# Designing an antibody Fv against ThiS

The target was the thiamine biosynthesis protein ThiS: MLKVNGKDVEWKADITFKEIYRQIGYTISNPRVIVRINGETVTKADRNGFKIPNSAEIEVINTLCGG

The starting Fv, numbered sequentially along VH and along VL: VH: QVQLVQSGAEVKKPGSSVKVSCKASGGSLRYSVIGWVRQAPGQGLEWVGSVFAFDDDANYARKFQGRVTITADKSSNIAYMELTSLRFEDTAVYYCARIERNNDSDDSDRASPYIDVWGQGTTVTVSS VL: QSALTQPPSASGSPGQSVTISCTGTYNDVGRYKSVSWYQQHAGKVPKLMIFEDSKRPSGVPDRFSGSKSGNTASLTVSGLQAEDEADYYCSSRSKDPNTRVFGGGTKLTVL

Structure prediction before any mutation:
């Protein structure tokens, strides 16, 4: 079961973060977000080292400046 | 910057086994695929197999099936490759590698994995 | 496992361009499979030069370029320098999506 921000997401082999964003309703192809997989942060600089598992809790967090 | 540091050189007799370790620093292996590539003296690069550390899903090149076991210990951040029933032709440098993918691709079917992070290599010599 | 065929050697003079081919035996270098290229100096760890057919990682000079047409990928090294003398390997996914293959390697000599 893949959950992204509490929503069920259809997993497939080699799913990418761009596909996850699309499934949860992002309309921007490259949103400014922080991603966590089971509480572990996936930095933009290192995200290509990650494989998305078929069962995880994923958080996609906007990085908009509050201020 | 993940770095991979491998165990030291090994000299083994035919018929024995070797277990090479690959410790990651600067990042977790938990959601990484760790691959193994070997290179016999004067020869090219040869794929051995890989493991997804998260669920221990391992895949081996057909040539090595039955003799190789690739594992990962998420808690220690170490991956292992064990090769049994060693032969003279298993003499090689064995590299571990973190397998990378384009996680921003529109088409996951075209995103073939590649290797940007290599361990330093472990020389295994099979000698009688 | 499917083979990727490379010429065993290539050569050029300083300042010239050399192209190294990598041809799949089936659909290993096809429309939906990307190719990566690795440079290896004698006694050194391989280094990624090209990924996804034509992309360069940070720190790789733009005189290294990659392309793919049909079942053949190509690495072109322009403005040859002495330090480019090395072995070059292509790599792609095999017919089995869980395995990888390397070409046999090409020894590039700078004359």
């Amino acid at each position: 079961m893949l959950k992204v921000n509490g929503k069920d997401v259809e997993w497939k082999a080699d799913i990418t973060f761009k596909e996850i964003y699309r499934q949860i309703g992002y309309t921007i192809s490259n949103p400014r977000v922080i991603v966590r997989i089971n509480g572990e942060t996936v930095t933009k600089a290192d995200r290509n080292g990650f494989k998305i598992p078929n069962s995880a809790e994923i958080e996609v967090i906007n990085t908009l400046c509050g201020g | 910057q993940v770095q991979l540091v491998q165990s030291g050189a090994e000299v083994k007799k035919p018929g024995s086994s070797v277990k090479v370790s690959c410790k990651a620093s600067g990042g977790s292996l938990r959601y990484s695929v760790i691959g193994w590539v070997r290179q016999a003296p004067g020869q090219g690069l040869e794929w051995v197999g890989s493991v997804f550390a998260f669920d221990d899903d391992a895949n081996y090149a057909r040539k090595f099936q039955g003799r190789v076991t690739i594992t990962a210990d998420k808690s220690s951040n170490i991956a292992y490759m064990e090769l049994t029933s060693l032969r003279f032709e298993d003499t090689a440098v064995y590299y571990c590698a973190r397998i990378e993918r384009n996680n921003d691709s529109d088409d996951s079917d075209r995103a073939s994995p590649y290797i940007d992070v290599w361990g330093q290599g472990t020389t295994v010599t099979v000698s009688s | 496992q499917s083979a990727l065929t490379q010429p065993p050697s290539a050569s050029g003079s300083p300042g010239q361009s050399v192209t190294i081919s990598c041809t799949g035996t089936y659909n290993d270098v096809g429309r939906y499979k990307s190719v990566s290229w690795y440079q290896q100096h004698a006694g050194k760890v391989p280094k990624l030069m090209i990924f996804e057919d034509s992309k360069r990682p940070s720190g790789v000079p733009d005189r290294f370029s990659g392309s793919k047409s049909g079942n053949t990928a190509s690495l072109t090294v322009s403005g040859l320098q002495a330090e480019d003398e090395a072995d070059y390997y292509c790599s792609s996914r095999s017919k089995d999506p869980n395995t990888r293959v390397f070409g046999g390697g090409t020894k590039l000599t700078v004359l």

All structures and binding outcomes here were predicted by computation, and none was measured.

## The VH aromatic residues and CDR-H3

In trial 1, the VH F54W+N103D+Y114D mutation severely compromised predicted affinity for the target. In the parent sequence, VH F54 had rested on target P53, VH N103 had hydrogen bonded with the backbone at target F17, R47 and F50, and VH Y114 with target N48. (Residues without a VH or VL label belong to ThiS.) The variant could not be placed reliably, so its contacts were unknown. Two new negative charges may have been hard to accommodate at these neutral sites.

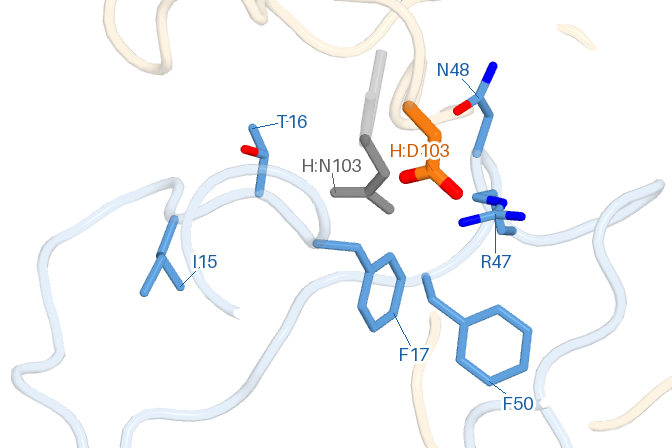
VH N103D overlaid on the parent pose near F17, R47, N48 and F50, with the old side chain gray, the new one orange and target residues blue. Only one of the repeated predictions is pictured each time, with dashes for its possible hydrogen bonds; the text follows the consensus of the predictions, so the two can differ.

The binder bearing VH S28A+F52D, in trial 2, was predicted to stick far worse than the parent sequence. VH S28 had only grazed E40, whereas the VH F52 ring had lain against K51 and P53. No dependable complex emerged. Aspartate might pair with a lysine, but it cannot supply a ring's broad nonpolar surface, which made that change the likelier culprit.

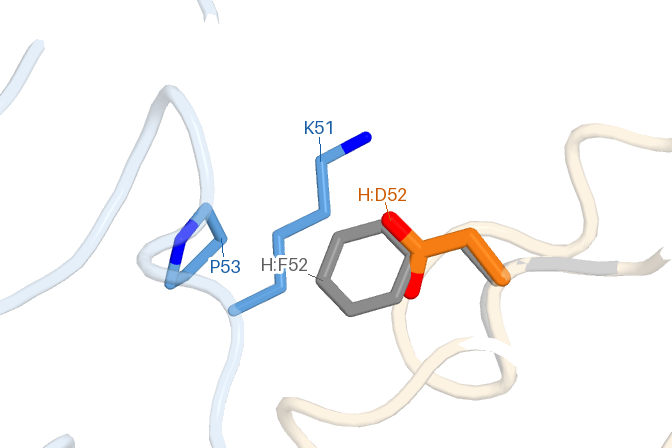
VH F52D overlaid on the parent pose beside K51 and P53.

Predicted affinity after VH Y31D+R101L+N103S, in trial 3, was greatly reduced. VH Y31 had covered I37, E40, F50 and P53, and VH R101 had formed a salt bridge with D14. The changes removed that ring and that charge while shortening VH N103. The binding mode became uncertain, and the three effects could not be separated.

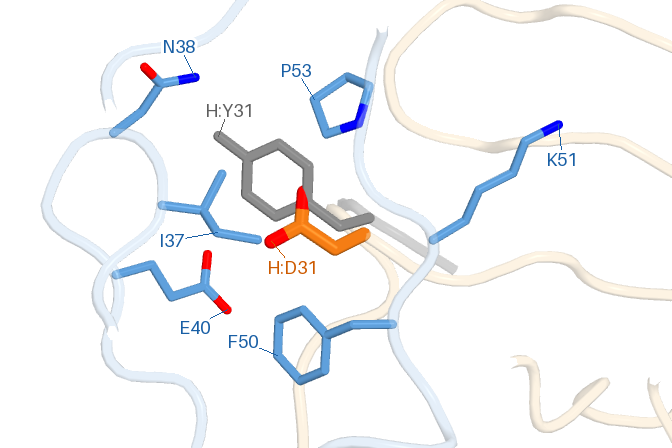
VH Y31D overlaid on the parent pose among I37, N38, E40, F50 and P53.

In trial 4, the VH F54Y+N103S+R110T mutation boosted predicted affinity. The pose shifted. VH Y54 hydrogen bonded to N38 and leaned on F50, where phenylalanine had met P53. VH S103 retained backbone bonds with F17 and F50, and VH T110 touched D14, where arginine had made no lasting contact. Meanwhile VH Y31 moved from I37, N38 and E40 toward V42 and D46, and VH F52 reached F50. Gathering three rings around F50 plausibly helped, though no single change could be credited. All three were carried into the new parent sequence, including VH N103S, which had been part of a losing set in trial 3.

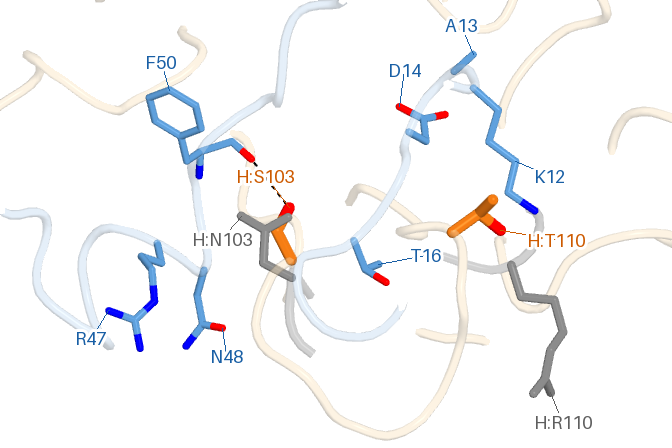
VH N103S and R110T with target residues including D14, T16, N48 and F50.

## CDR-H1 and the middle of CDR-H3

The binder bearing VH Y31R+S105G, in trial 5, was expected to hold the target much less well than the parent sequence. VH Y31 had nestled against V42, D46 and F50, while VH S105 had only brushed K18 and N48. The variant found no clear placement. Arginine could in principle pair with D46, but it probably covered the hydrophobic residues poorly, and glycine may have loosened the loop.

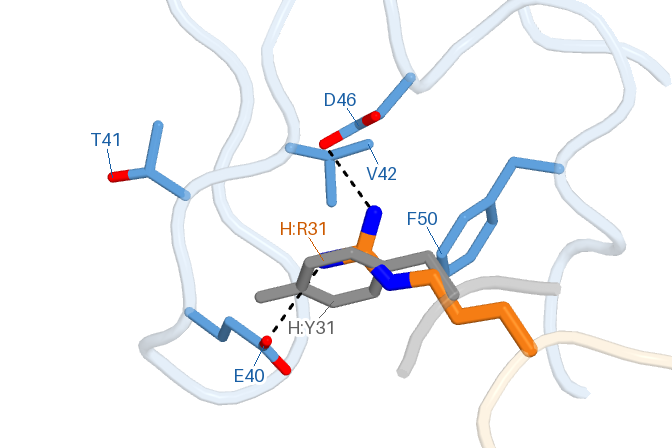
VH Y31R near E40, V42, D46 and F50.

Modelled affinity after VH D106V+A111D, in trial 6, fell sharply. VH D106 had touched S29, and VH A111 had sat against D14, bonded to it backbone to backbone. Although the resulting pose was unreliable, repulsion was a reasonable suspect, since the new aspartate would have been next to the target's own.

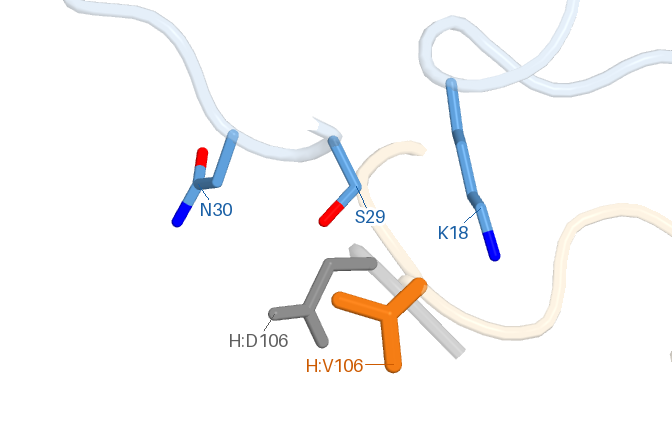
VH D106V near K18, S29 and N30.

In trial 7, the VH R30I+Y54F+T110Y mutation heavily compromised predicted affinity. VH R30 had formed a salt bridge with E40, but isoleucine made no persistent contact. VH F54 still met F50 and reached I37, yet had no hydrogen bond to N38. VH Y110 lay against K12 instead of D14, and VH D109 lost touch with E19. The added nonpolar contact apparently did not repay the lost polar interactions.

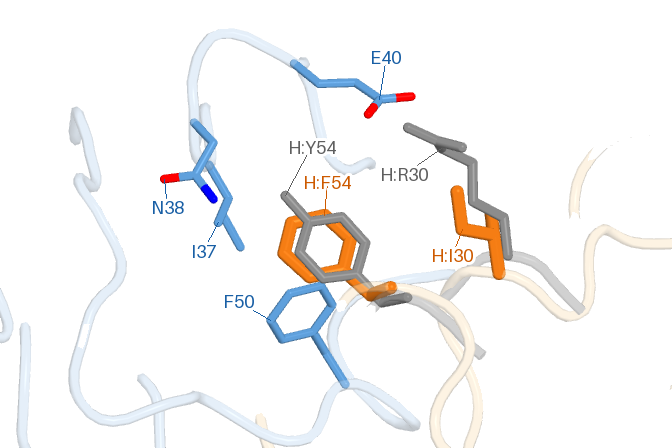
VH Y54F and R30I near I37, N38, E40 and F50.

The binder bearing VH R30V+N59L+N102L, in trial 8, was predicted to bind far more weakly than the parent sequence, and its position on ThiS was unresolved. Valine could not reproduce the salt bridge from VH R30 to E40. VH N59 had hardly reached K51, and VH N102 had bonded to N48 through its backbone, which leucine also has, so the old contacts said little about those two changes.

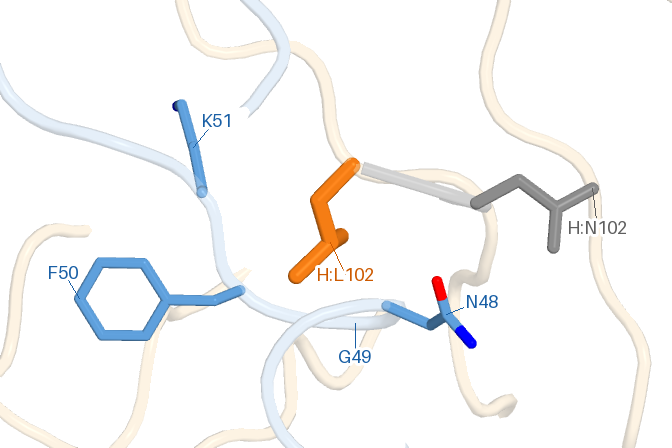
VH N102L overlaid on the parent pose beside N48, G49, F50 and K51.

## CDR-H2 and the residues around D14

Computed affinity after VH D107E+T110R with VL R93W, in trial 9, was much lower. VH D107 had been at the fringe of K18, while VH T110 had touched D14 and VL R93 had formed a salt bridge with it. No trustworthy pose was obtained. The restored VH arginine may have been unable to stand in for the lost VL one, as it had made no steady contact in the starting design.

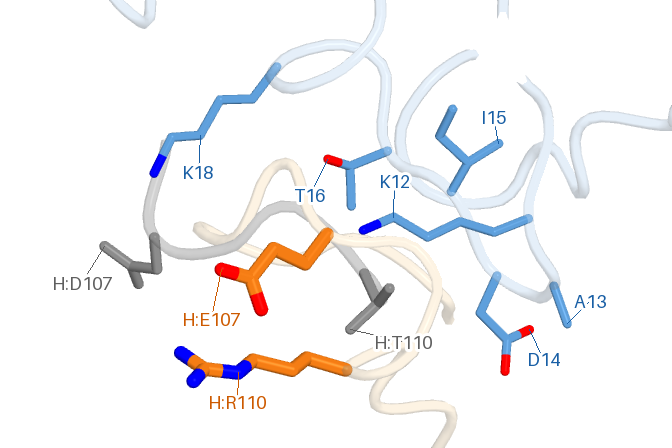
VH T110R and D107E overlaid on the parent pose near K12, D14, T16 and K18.

In trial 10, the VH Y54F+D55F+R101N mutation greatly weakened predicted binding. VH D55 had scarcely met P53, whereas its replacement spread over I37, F50, P53 and A56. VH F54 also touched more residues but again lacked the bond to N38. VH N101 bonded to the G49 backbone, giving up arginine's salt bridge with D14 and backbone bond with N48. The salt bridge from VH D57 to K51 disappeared too. As in trial 7, specific polar pairings seemed to matter more than extra hydrophobic coverage.

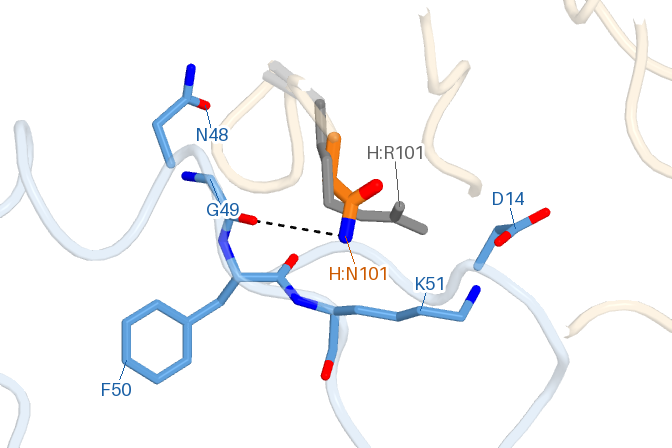
VH R101N among D14, N48, G49, F50 and K51.

The binder bearing VH F52W+S103G, in trial 11, was modelled as sticking far worse than the parent sequence. VH F52 had fitted against F50 and K51, and VH S103 between F17 and N48. The complex was too uncertain to interpret. Tryptophan may have crowded its site, or glycine may have made the loop too flexible to hold its backbone bonds.

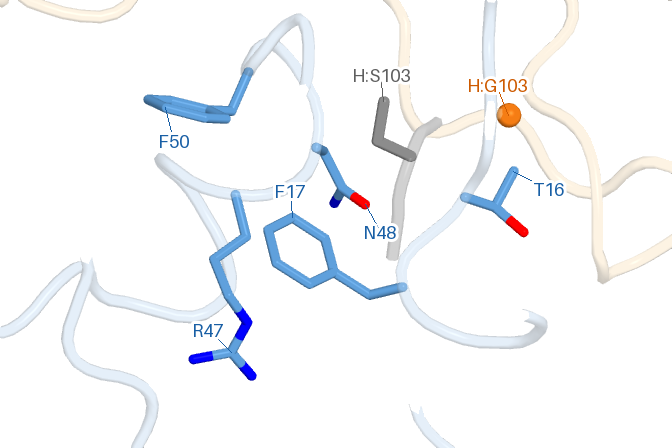
VH S103G overlaid on the parent pose near F17, R47, N48 and F50.

Expected affinity after VH D55F with VL P97M, in trial 12, dropped steeply, with no settled binding mode. VH D55 had been marginal to P53, and VL P97 had rested on A13. These modest contacts did not explain so large a loss, though replacing a rigid proline could have reshaped CDR-L3.

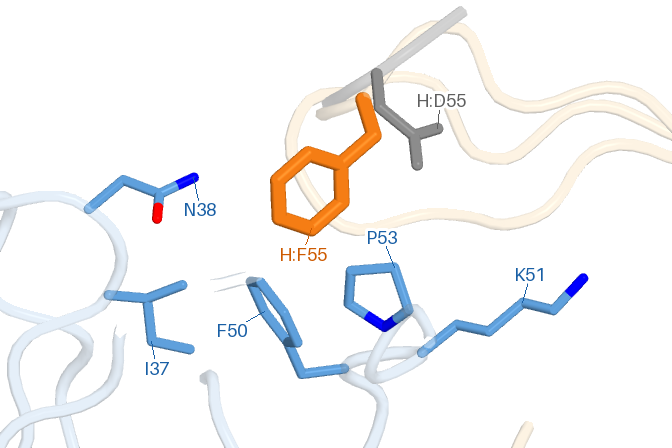
VH D55F near I37, N38, F50, K51 and P53.

In trial 13, the VH R30E+R101Y+T110Y mutation badly compromised predicted affinity. The two arginines had paired with E40 and D14, and VH T110 had also adjoined D14. The variant could not be positioned with confidence. Neither salt bridge was possible any longer, and glutamate would probably have repelled E40.

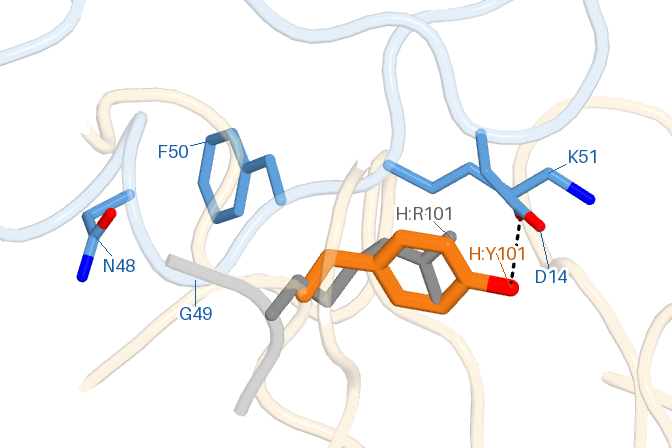
VH R101Y beside D14, N48, G49 and K51.

## CDR-H3 along the target backbone

The binder bearing VH I99V+D109S, in trial 14, was predicted to stick better than the parent sequence. VH position 99 only skimmed G49 with either residue. VH D109 had bonded to T16 through its backbone but held its negative charge close to E19. Serine kept the T16 bonds, removed that charge and added a hydrogen bond to K12. Nearby, VH D104 gained contacts with Y21 and K44, and VH S103 exchanged a bond to the F50 backbone for one to F17. Relief of repulsion was the likeliest explanation, although VH D109S was never tested alone. Both changes joined the parent sequence.

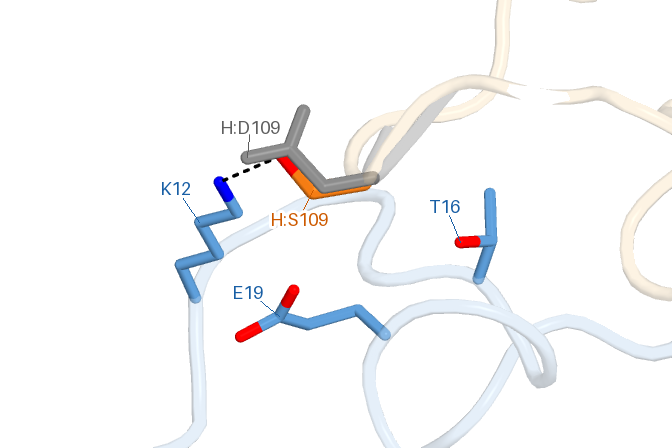
VH D109S with K12, T16 and E19.

Predicted affinity after VH S103L+S108I+A111N, in trial 15, was greatly reduced. All three original residues had made backbone hydrogen bonds: VH S103 with F17 and N48, VH S108 with T16, and VH A111 with D14. No credible pose remained. Larger side chains may have kept the loop from approaching closely enough to form those bonds.

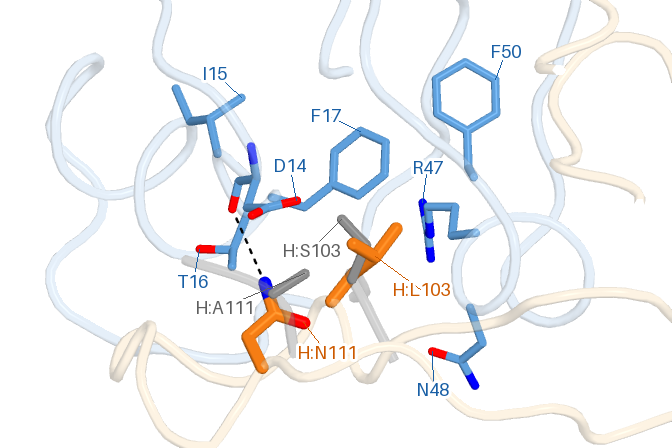
VH S103L and A111N near D14, T16, F17 and N48.

In trial 16, the VH F52W+R101G mutation severely lowered computed affinity and left the binding geometry in doubt. VH F52 had lain against F50 and K51, and VH R101 had bridged to D14 while lining G49 and K51. Glycine offered no side chain for either job, and tryptophan may again have been too bulky.

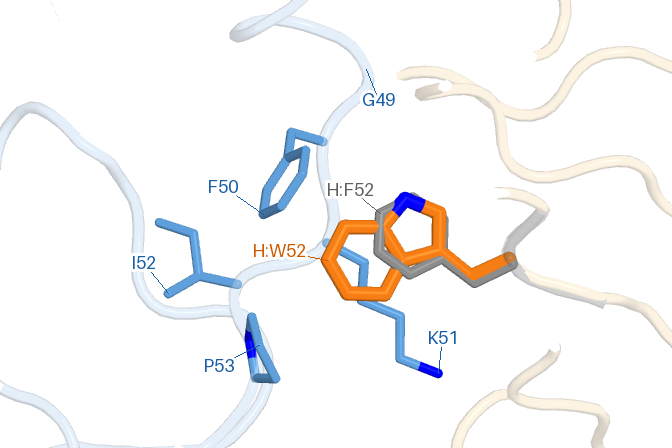
VH F52W overlaid on the parent pose near F50, K51 and P53.

## What ThiS wants from a binder

The best design came from trial 14 and carried VH F54Y+I99V+N103S+D109S+R110T. It was predicted to bind far better than the starting Fv, with a confidently modelled interface.

Its sequence was: VH: QVQLVQSGAEVKKPGSSVKVSCKASGGSLRYSVIGWVRQAPGQGLEWVGSVFAYDDDANYARKFQGRVTITADKSSNIAYMELTSLRFEDTAVYYCARVERNSDSDDSSTASPYIDVWGQGTTVTVSS VL: QSALTQPPSASGSPGQSVTISCTGTYNDVGRYKSVSWYQQHAGKVPKLMIFEDSKRPSGVPDRFSGSKSGNTASLTVSGLQAEDEADYYCSSRSKDPNTRVFGGGTKLTVL

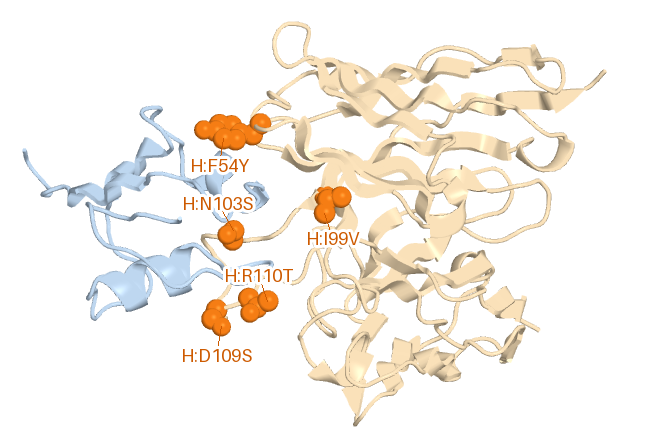
The final complex, with ThiS pale blue, the Fv pale orange and side chains that differ from the start as orange spheres.

The predictions favored aromatic residues around F50: tyrosine at VH 31, phenylalanine at VH 52, and tyrosine at VH 54, where it could also hydrogen bond to N38. They favored complementary charges around that cluster, with VH R30 facing E40, VH R101 and VL R93 facing D14, VH D57 facing K51, and VH D104 facing K44 and R47. Where CDR-H3 followed the target backbone at D14, T16, F17 and N48, they favored compact residues: serine at VH 103, 108 and 109, threonine at VH 110 and alanine at VH 111.

The predictions argued against negative charge beside D14, E19 or E40, against trading salt bridges for hydrophobic surface, and against enlarging the small CDR-H3 residues or replacing the three rings with charged residues or tryptophan. Because every trial combined changes, these preferences were inferences from groups of changes and their modelled contacts.